Tuning an antibody Fv against a DUF4429 domain-containing protein

The target, a DUF4429 domain-containing protein: MAEVIAAQGRNGHVSFDGKTVTITREGFAARISHGRGEKSIPLRQIAAVQMKPVSLMTTGFIQFTVPGEISSKTQKGGRGLDAAADENAVLFLKKQEPEFIALGAAIKSALAEL

The starting Fv, with VH and VL each numbered sequentially from its first residue: VH: QVQLQESGAELVRPGASVKLSCKASGYSITDAFMNWVKQRPGQGLEWIGNIVPEEDTLNYNQKFKDKATLTVDKSSNTAYIQLSSPTSEDSAVYYCTRSVDILIYWGQGTTLTVSA VL: DIQLTQSPALMSASPGEKVTMTCSASSSVSYMYWYQQKPRSSPKPWIYLASNLVSGVPARFSGSGSGTSYSLTISSMEAEDAATYYCQQLSSSSSTFGGGTKLELK

Predicted complex (target, then binder):
Amino acid sequence: MAEVIAAQGRNGHVSFDGKTVTITREGFAARISHGRGEKSIPLRQIAAVQMKPVSLMTTGFIQFTVPGEISSKTQKGGRGLDAAADENAVLFLKKQEPEFIALGAAIKSALAEL
Amino acid sequence: QVQLQESGAELVRPGASVKLSCKASGYSITDAFMNWVKQRPGQGLEWIGNIVPEEDTLNYNQKFKDKATLTVDKSSNTAYIQLSSPTSEDSAVYYCTRSVDILIYWGQGTTLTVSA
Amino acid sequence: DIQLTQSPALMSASPGEKVTMTCSASSSVSYMYWYQQKPRSSPKPWIYLASNLVSGVPARFSGSGSGTSYSLTISSMEAEDAATYYCQQLSSSSSTFGGGTKLELK
Repeated sequence: MAEVIAAQGRNGHVSFDGKTVTITREGFAARISHGRGEKSIPLRQIAAVQMKPVSLMTTGFIQFTVPGEISSKTQKGGRGLDAAADENAVLFLKKQEPEFIALGAAIKSALAEL
Repeated sequence: QVQLQESGAELVRPGASVKLSCKASGYSITDAFMNWVKQRPGQGLEWIGNIVPEEDTLNYNQKFKDKATLTVDKSSNTAYIQLSSPTSEDSAVYYCTRSVDILIYWGQGTTLTVSA
Repeated sequence: DIQLTQSPALMSASPGEKVTMTCSASSSVSYMYWYQQKPRSSPKPWIYLASNLVSGVPARFSGSGSGTSYSLTISSMEAEDAATYYCQQLSSSSSTFGGGTKLELK
């Protein structure tokens, strides 16, 4: 039964086990923007989950707001690479989007039950 | 750091096919959405189409489907637009643009003039 | 396709005046962008996702709106703000631009 739900994006992999969101950076595109690594965000530390759908000219992304982190979220000042450099965000393409929609819904549902 | 250098201004006669280029530096065009936009003198902007090399997809505004052919050359990191059978209505500034997640970077534009 | 109507097509403002221009869509849009364009220059990204200022854009600019109704506001006109402003909608299947609002210094 799903102890883990996951989605593979363009620059990272995101999994959710019901308590922790884990972002893994190992693919070629992920190494360019973030280097290798893994970041775990406990559900209780997530203040918001933002989902931007794929558009004709842009990737989609999922982004986790963690209060107290500087998080390069001043990236909303935007060079087209701002979410790509955000350690709490993962970009996705059209073919990857369904997994992220499901993942986002699961995380949002879990947040609502806190 | 991200730069888009478009080819120089062109003056062509009607019917003489023309190909405009957009050379990218500071990133690989395979990592982005590459678009073309038309701006006629004294008029607004029109999206022509794009190439999404990572997904091997081409998308065209239906208005331009029989006019424009978009290609990329990955080895030279260059995007192209070819305009078939140009007429005076094709006289415009043509912009290439690059986008990834949010913002859209614009080249400087290429002025195409099709003589009467 | 979604049509964008910018109003007014042409307007003037004196230094210090508040400026508001609108972009109306024929149906609900997903994303709204704004661009500033000066003569002989390419359009410059100005506002993204309806309300976020691009880095370097003066704080006197703001954007708002949702659905079919969007606006760009300059709280206090400056001479350098004279330009043509375009809105752009972006969806999964289309992108269109408004006809522009030319803002002149009075």

Every complex described here is a computer model, and every binding outcome is a prediction drawn from those models, not a measurement.

Round 1. On this prediction, VH E54A would leave binding about where it is. In the starting design, this CDR-H2 glutamate forms a salt bridge with target R10 and rests against target L93. Alanine has neither the charge nor the reach, and only grazes the two. Nearby, the backbone hydrogen bond to target R10 passes from VH D31 to VH T30, and VH E55 picks up a bond to the backbone of target K95. Those adjustments may cover the loss, or the salt bridge may be worth little, as is common for charge pairs near water. The starting sequence remains the working design.

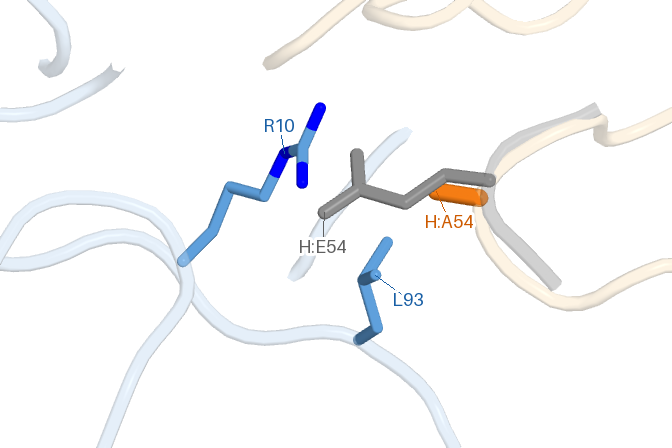
VH E54A beside target R10 and L93, with the old side chain in gray, the new one in orange and the target's residues in blue. Here and below, any dashes link polar atoms that lie close in one sampled model; some don't hold up in repeat predictions, and the text doesn't count them.

Round 2. VL S55D: predicted binding holds steady versus the working design. The serine, in CDR-L2, only brushes target G77, and the aspartate makes similarly faint contact with target R79 and L81. An acid near an arginine can look promising, but no salt bridge forms, so the new charge apparently has little to work with. The swap is not kept.

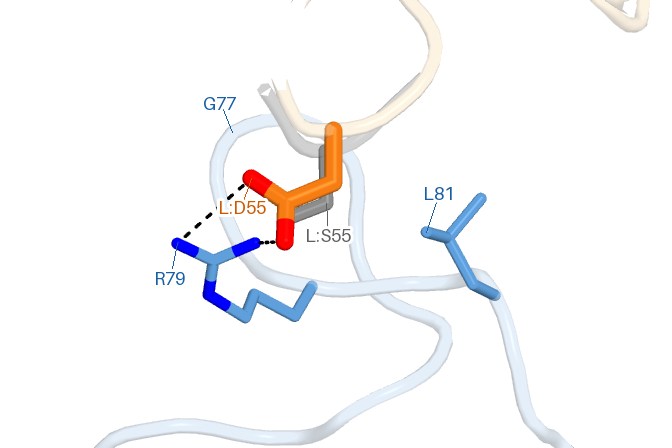
VL S55D with target G77, R79 and L81.

Round 3. Against the target, the VL S93T form is expected to perform on a par with the working design. This CDR-L3 position lies at the fringe of target L56, whether it holds serine or threonine. The extra methyl group finds no real contact, and VH N59 slips away from that same leucine. Neither change seems to count for much, and the serine stays.

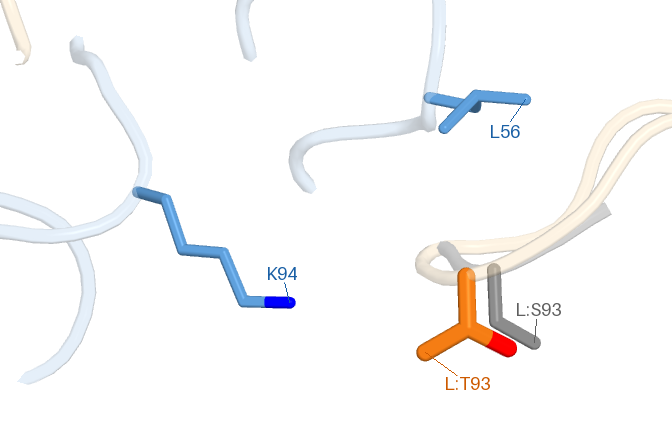
VL S93T with target L56 and K94.

Round 4. Carrying VH V100Y + VH I102G, the binder is probably far weaker than the working design. Both positions are in CDR-H3, where V100 hydrogen-bonds through its backbone to target T59 and I102 leans on the ring of target F61. The variant gives no reliable model of the complex, so there are no new contacts to read. A bulky tyrosine could crowd the loop, while glycine removes a hydrophobic side chain and loosens the backbone. Either could be responsible, and both are dropped.

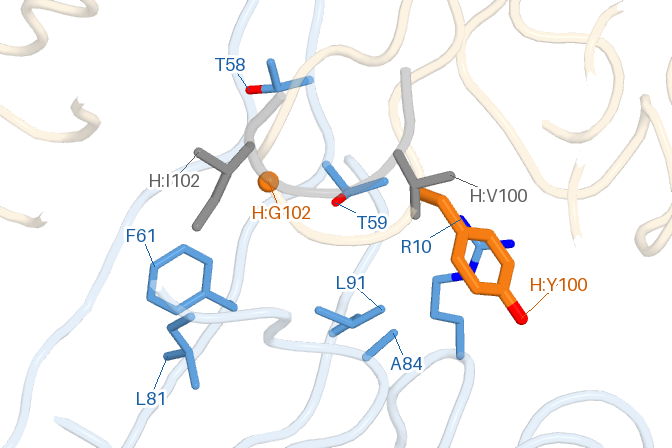
VH V100Y + VH I102G with target residues including R10, T59, F61 and L91.

Round 5. In silico, VL S93R + VL S95R should leave affinity for the target essentially unchanged. Both CDR-L3 serines skim target L56, and VL S95 also skims target M57. The arginine at 93 is just as marginal, and the one at 95 makes no lasting contact. Around them, the backbone bond to target L56 moves from VL S91 to VL L90, VH W47 and N59 lose some packing, and VH E55 bonds to the backbone of target K95. Long, charged side chains are probably tolerated here because they can stay out in the water. Neither is kept.

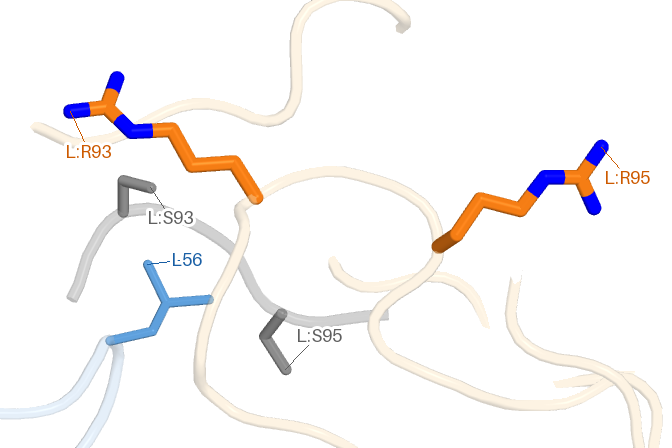
VL S93R + VL S95R near target L56, with the old binder overlaid on the new pose.

Round 6. VH N50I would, on this prediction, make binding much weaker. The CDR-H2 asparagine hydrogen-bonds to the backbone of target L56, and with isoleucine the model no longer settles on a trustworthy pose. A hydrophobic residue might seem a natural neighbor for a leucine, but the partner here is the leucine's polar backbone. Isoleucine cannot bond to it through its side chain, and its branched shape may also fit poorly. The asparagine stays.

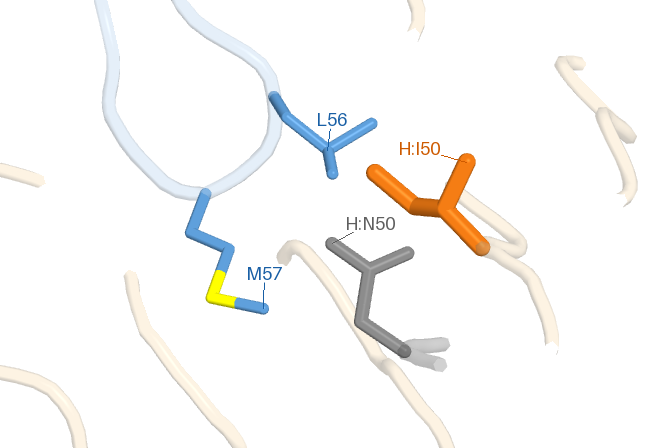
VH N50I with target L56 and M57.

Round 7. VL S93D: modeled binding stays level with the working design. Aspartate grazes target L56 just as serine does, and the only new contact is elsewhere, between VH E55 and the backbone of target K95. This position has now accepted threonine, aspartate and, as part of a pair, arginine. Such indifference to size and charge suggests a side chain that is hardly part of the interface. The working design is unchanged.

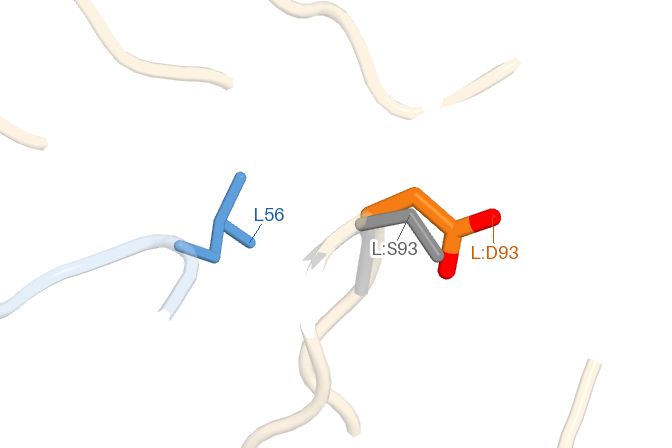
VL S93D next to target L56.

Round 8. The VH S99E form is predicted to perform far worse against the target than the working design. This CDR-H3 serine hydrogen-bonds to the backbone of target M57, so it sits close against the target's loop. With glutamate, no dependable pose emerges. A likely reading is that the longer side chain lacks room, with the added cost of pulling a charge out of water. The swap is discarded.

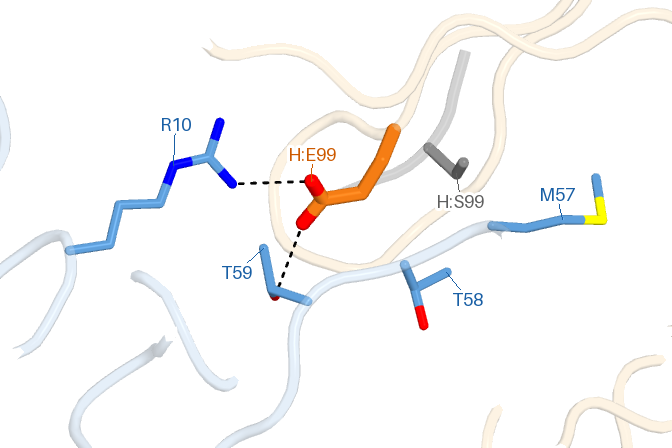
VH S99E with target R10, M57, T58 and T59.

Round 9. With VL S91Y, the binder is probably stronger than the working design. The CDR-L3 serine contributes a backbone-to-backbone hydrogen bond with target L56. Tyrosine instead lays its side chain against target P53 and S55, while neighboring VL L90 takes over the backbone bond. There are costs: VL Y31 loses its bond to the backbone of target P53 and its contact with target S55, and VH W47 lets go of target M57. Aromatic rings sit well against proline, and that added surface plausibly outweighs the losses. VL S91Y joins the working design.

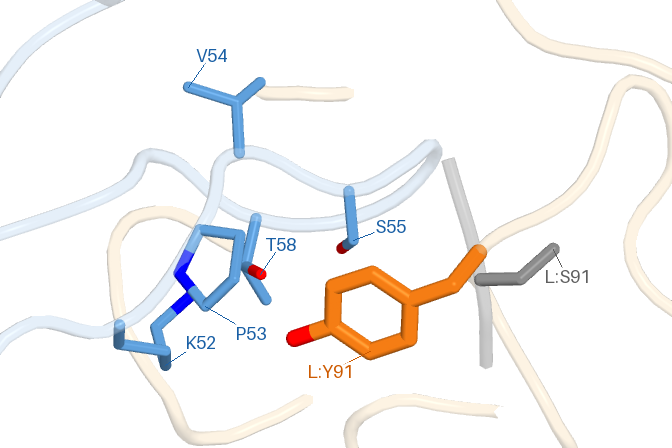
VL S91Y with target K52, P53, V54, S55 and T58.

Round 10. In silico, VH S99E, now tried alongside the new tyrosine, should sharply lower affinity for the target. The serine still bonds to the backbone of target M57 in the working design, and the glutamate version again yields no credible complex. The repeat suggests a local problem of fit that better packing in VL cannot offset. The serine is retained.

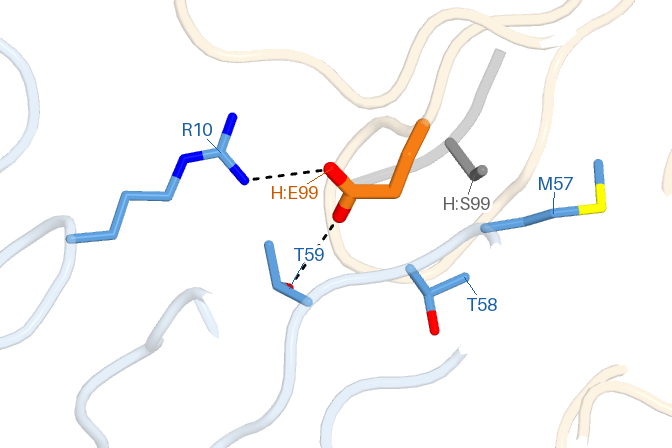
VH S99E among target R10, M57, T58 and T59.

Round 11. On this prediction, VH D101A + VL S92W would make binding weaker. VH D101, in CDR-H3, hydrogen-bonds to the backbone of target A83 and A84, uses its own backbone to bond to target K52, and lies against target A83 and L91. It also sits near the like charge of target D82. Alanine removes that possible repulsion but keeps only the L91 contact. In CDR-L3, tryptophan reaches target K94 where serine merely brushed target L56. VL L90 also loses its contact with target S55 and hands the L56 backbone bond to VL Y91. The aspartate's lost bonds are a plausible cause, but the swaps are not tested separately. Neither goes forward.

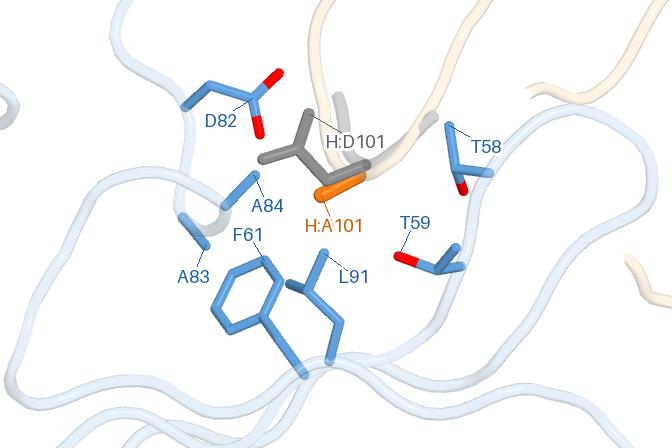
VH D101A with target residues including D82, A83, A84 and L91.

Round 12. VH F33Y + VH S99V: predicted binding deteriorates badly versus the working design. VH F33, in CDR-H1, nestles among target L56, M57, T58, T59 and L93, and VH S99 bonds to the backbone of target M57. The variant cannot be placed on the target with confidence. Tyrosine may push a hydroxyl into a snug site, and valine brings a branched side chain to a position that has already fared poorly with something larger than serine. The blame cannot be divided, and both are left out.

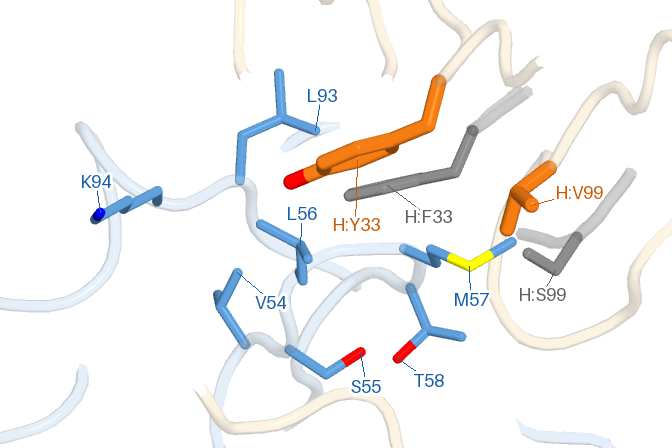
VH F33Y + VH S99V with the target loop from V54 to T58, plus target L93 and K94.

Round 13. Against the target, the VH D31E + VL L90S form is expected to perform better than the working design. In CDR-H1, glutamate keeps the aspartate's backbone bond to target R10 but not the salt bridge it had formed there. In CDR-L3, serine keeps the leucine's backbone bond to target L56 and its contact with target M57, while giving up target S55. The gains appear elsewhere: VH F33 reaches target V54, VH N35 bonds to the backbone of target L56, and VH E55 meets target K94. Meanwhile VH E54 loses packing against target R10, and VH S99 and V100 lose bonds to the backbone of target M57 and T59, respectively. A smaller residue at VL 90 may let the target's loop settle differently, but this mixed exchange does not show which swap helps. Both enter the working design.

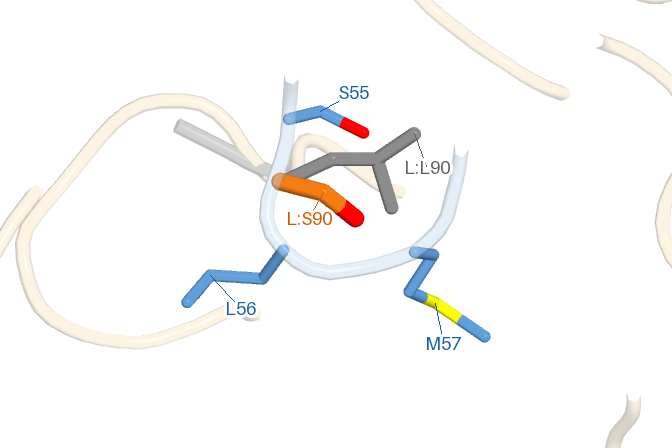
VL L90S with target S55, L56 and M57.

Round 14. Carrying VH N50D, the binder is probably weaker than the working design. Aspartate has nearly the shape of asparagine, yet it loses the bond to the backbone of target L56 and hardly touches that residue. VH N35 loses its bond there too, VL Y31 parts from target Q50, and VL N52 from target G80. VH S99 gains contact with target T58. Asparagine's amide can donate a hydrogen bond, which neither aspartate nor isoleucine can do through its side chain, so a neutral donor seems to be what this spot needs. The swap is set aside.

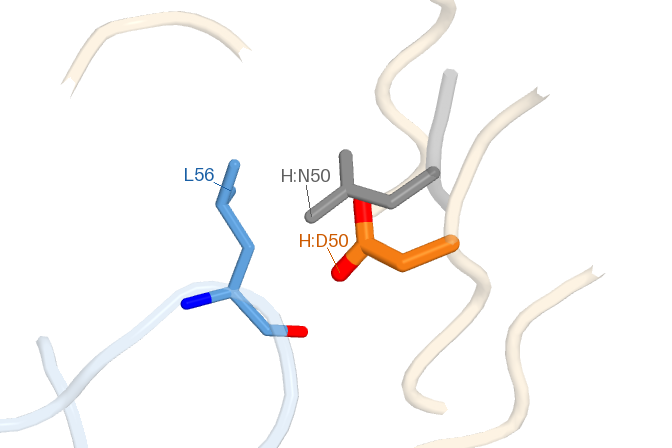
VH N50D beside target L56.

Round 15. In silico, VH S99M should greatly lower affinity for the target. By now the serine only grazes target M57 and T58, which might suggest it is free to change, yet methionine leaves the model without a convincing pose. Methionine is uncharged, and the serine's hydrogen bond is already gone, so neither charge nor that bond explains the result. Size is the simplest thread linking glutamate, methionine and the valine tried in a pair. The serine stays.

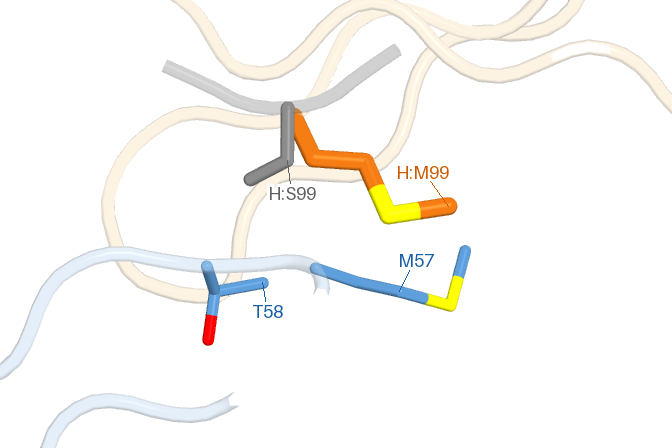
VH S99M with target M57 and T58.

Round 16. VL N52D would make binding stronger, according to the model. The CDR-L2 asparagine rests against target G80 and hydrogen-bonds to the backbone of target L81. Aspartate preserves both contacts and adds a salt bridge to K73, on a target helix, while VL Y48 also comes up against target G80. The same chemical change is unfavorable at VH 50. The likely difference is that here the existing bond survives and the new charge has a partner within reach. VL N52D is carried into the working design.

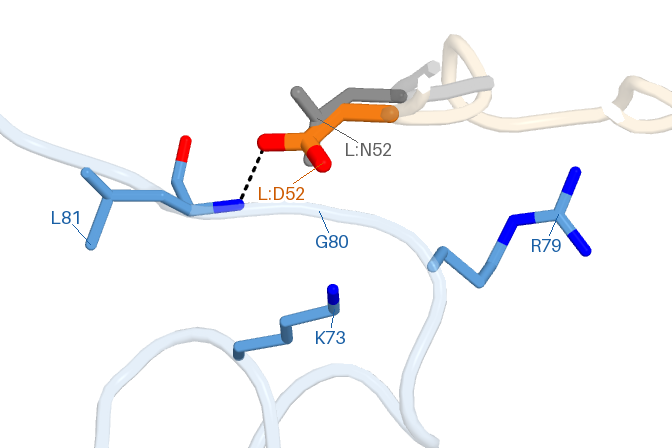
VL N52D with target K73, R79, G80 and L81.

Round 17. VL S30P: computed binding holds steady versus the working design. Serine and proline both sit against target P53 at this CDR-L1 position, and no other contact changes. The loop apparently accommodates proline's restricted backbone without profiting from it. The swap is not adopted.

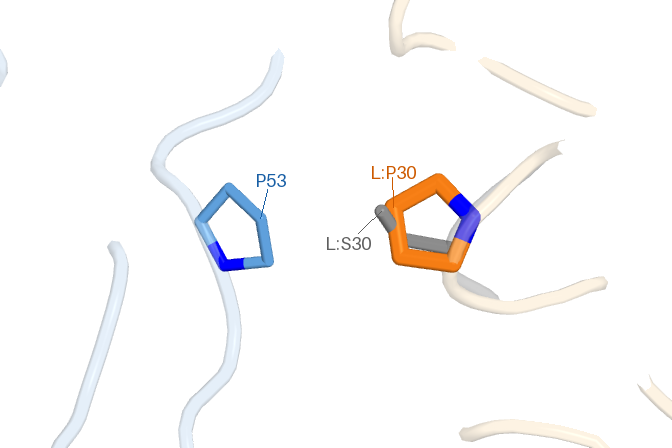
VL S30P next to target P53.

Round 18. The VH V100T form is predicted to perform worse against the target than the working design. The valine now bonds through its backbone to target R10, whereas threonine pairs with the backbone of target T59. VH N35 loses its bond to target L56, VH I102 leaves target A83, and VL Y48 leaves target G80. Trading a methyl group for a hydroxyl hardly alters size, but it may reseat CDR-H3 enough to loosen contacts in both chains. The valine is retained.

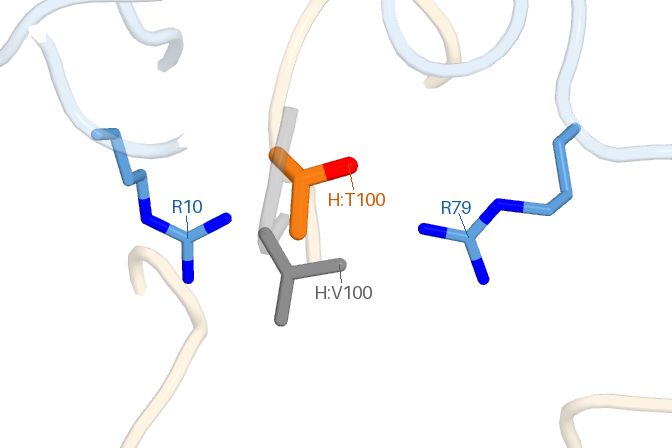
VH V100T with target R10 and R79.

The best design overall carries VH D31E + VL N52D + VL L90S + VL S91Y. It is predicted to bind far better than the starting Fv, and its interface is modeled with confidence.

The final sequence: VH: QVQLQESGAELVRPGASVKLSCKASGYSITEAFMNWVKQRPGQGLEWIGNIVPEEDTLNYNQKFKDKATLTVDKSSNTAYIQLSSPTSEDSAVYYCTRSVDILIYWGQGTTLTVSA VL: DIQLTQSPALMSASPGEKVTMTCSASSSVSYMYWYQQKPRSSPKPWIYLASDLVSGVPARFSGSGSGTSYSLTISSMEAEDAATYYCQQSYSSSSTFGGGTKLELK

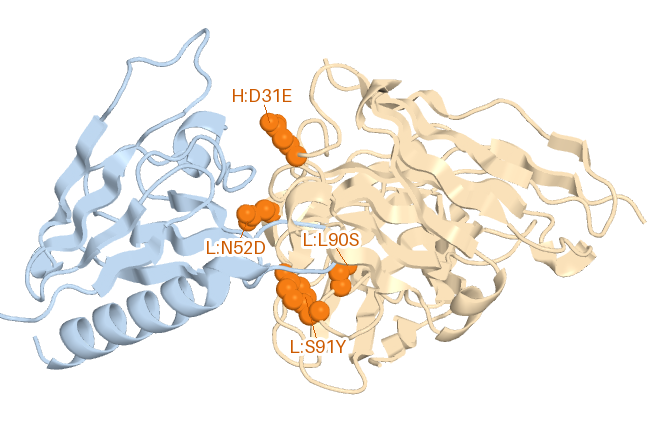
The whole final complex, with the target in pale blue, the binder in pale orange and the side chains that differ from the start as orange spheres.

So what does this target want? The predictions favor a close grip on its loop from P53 to T59, especially L56 and M57. VH F33 supplies a broad aromatic surface, VH W47, N59, T97 and I104 add packing, and VH N35, VH N50 and VL S90 hydrogen-bond to the backbone of target L56. They favor a neutral amide at VH 50, a small serine at VH 99 and a tyrosine at VL 91 to cover target P53 and S55. Serine at VL 90 and glutamate at VH 31 are supported only as a pair.

Around that core, the models favor an acid at VL 52 to meet target K73, with nearby VL residues holding the target's R79 to L81 stretch. CDR-H3 does best as it began, with valine at VH 100, aspartate at VH 101 near target T59 and A84, and hydrophobic isoleucine at VH 102 against target F61, though the last two were only changed in pairs. VH 54 and VL 30, 55, 93 and 95 appear forgiving but offer no gain with the swaps tried. The predictions argue against added bulk at VH 99, a hydrophobic or acidic replacement at VH 50, and even a similarly sized polar residue at VH 100.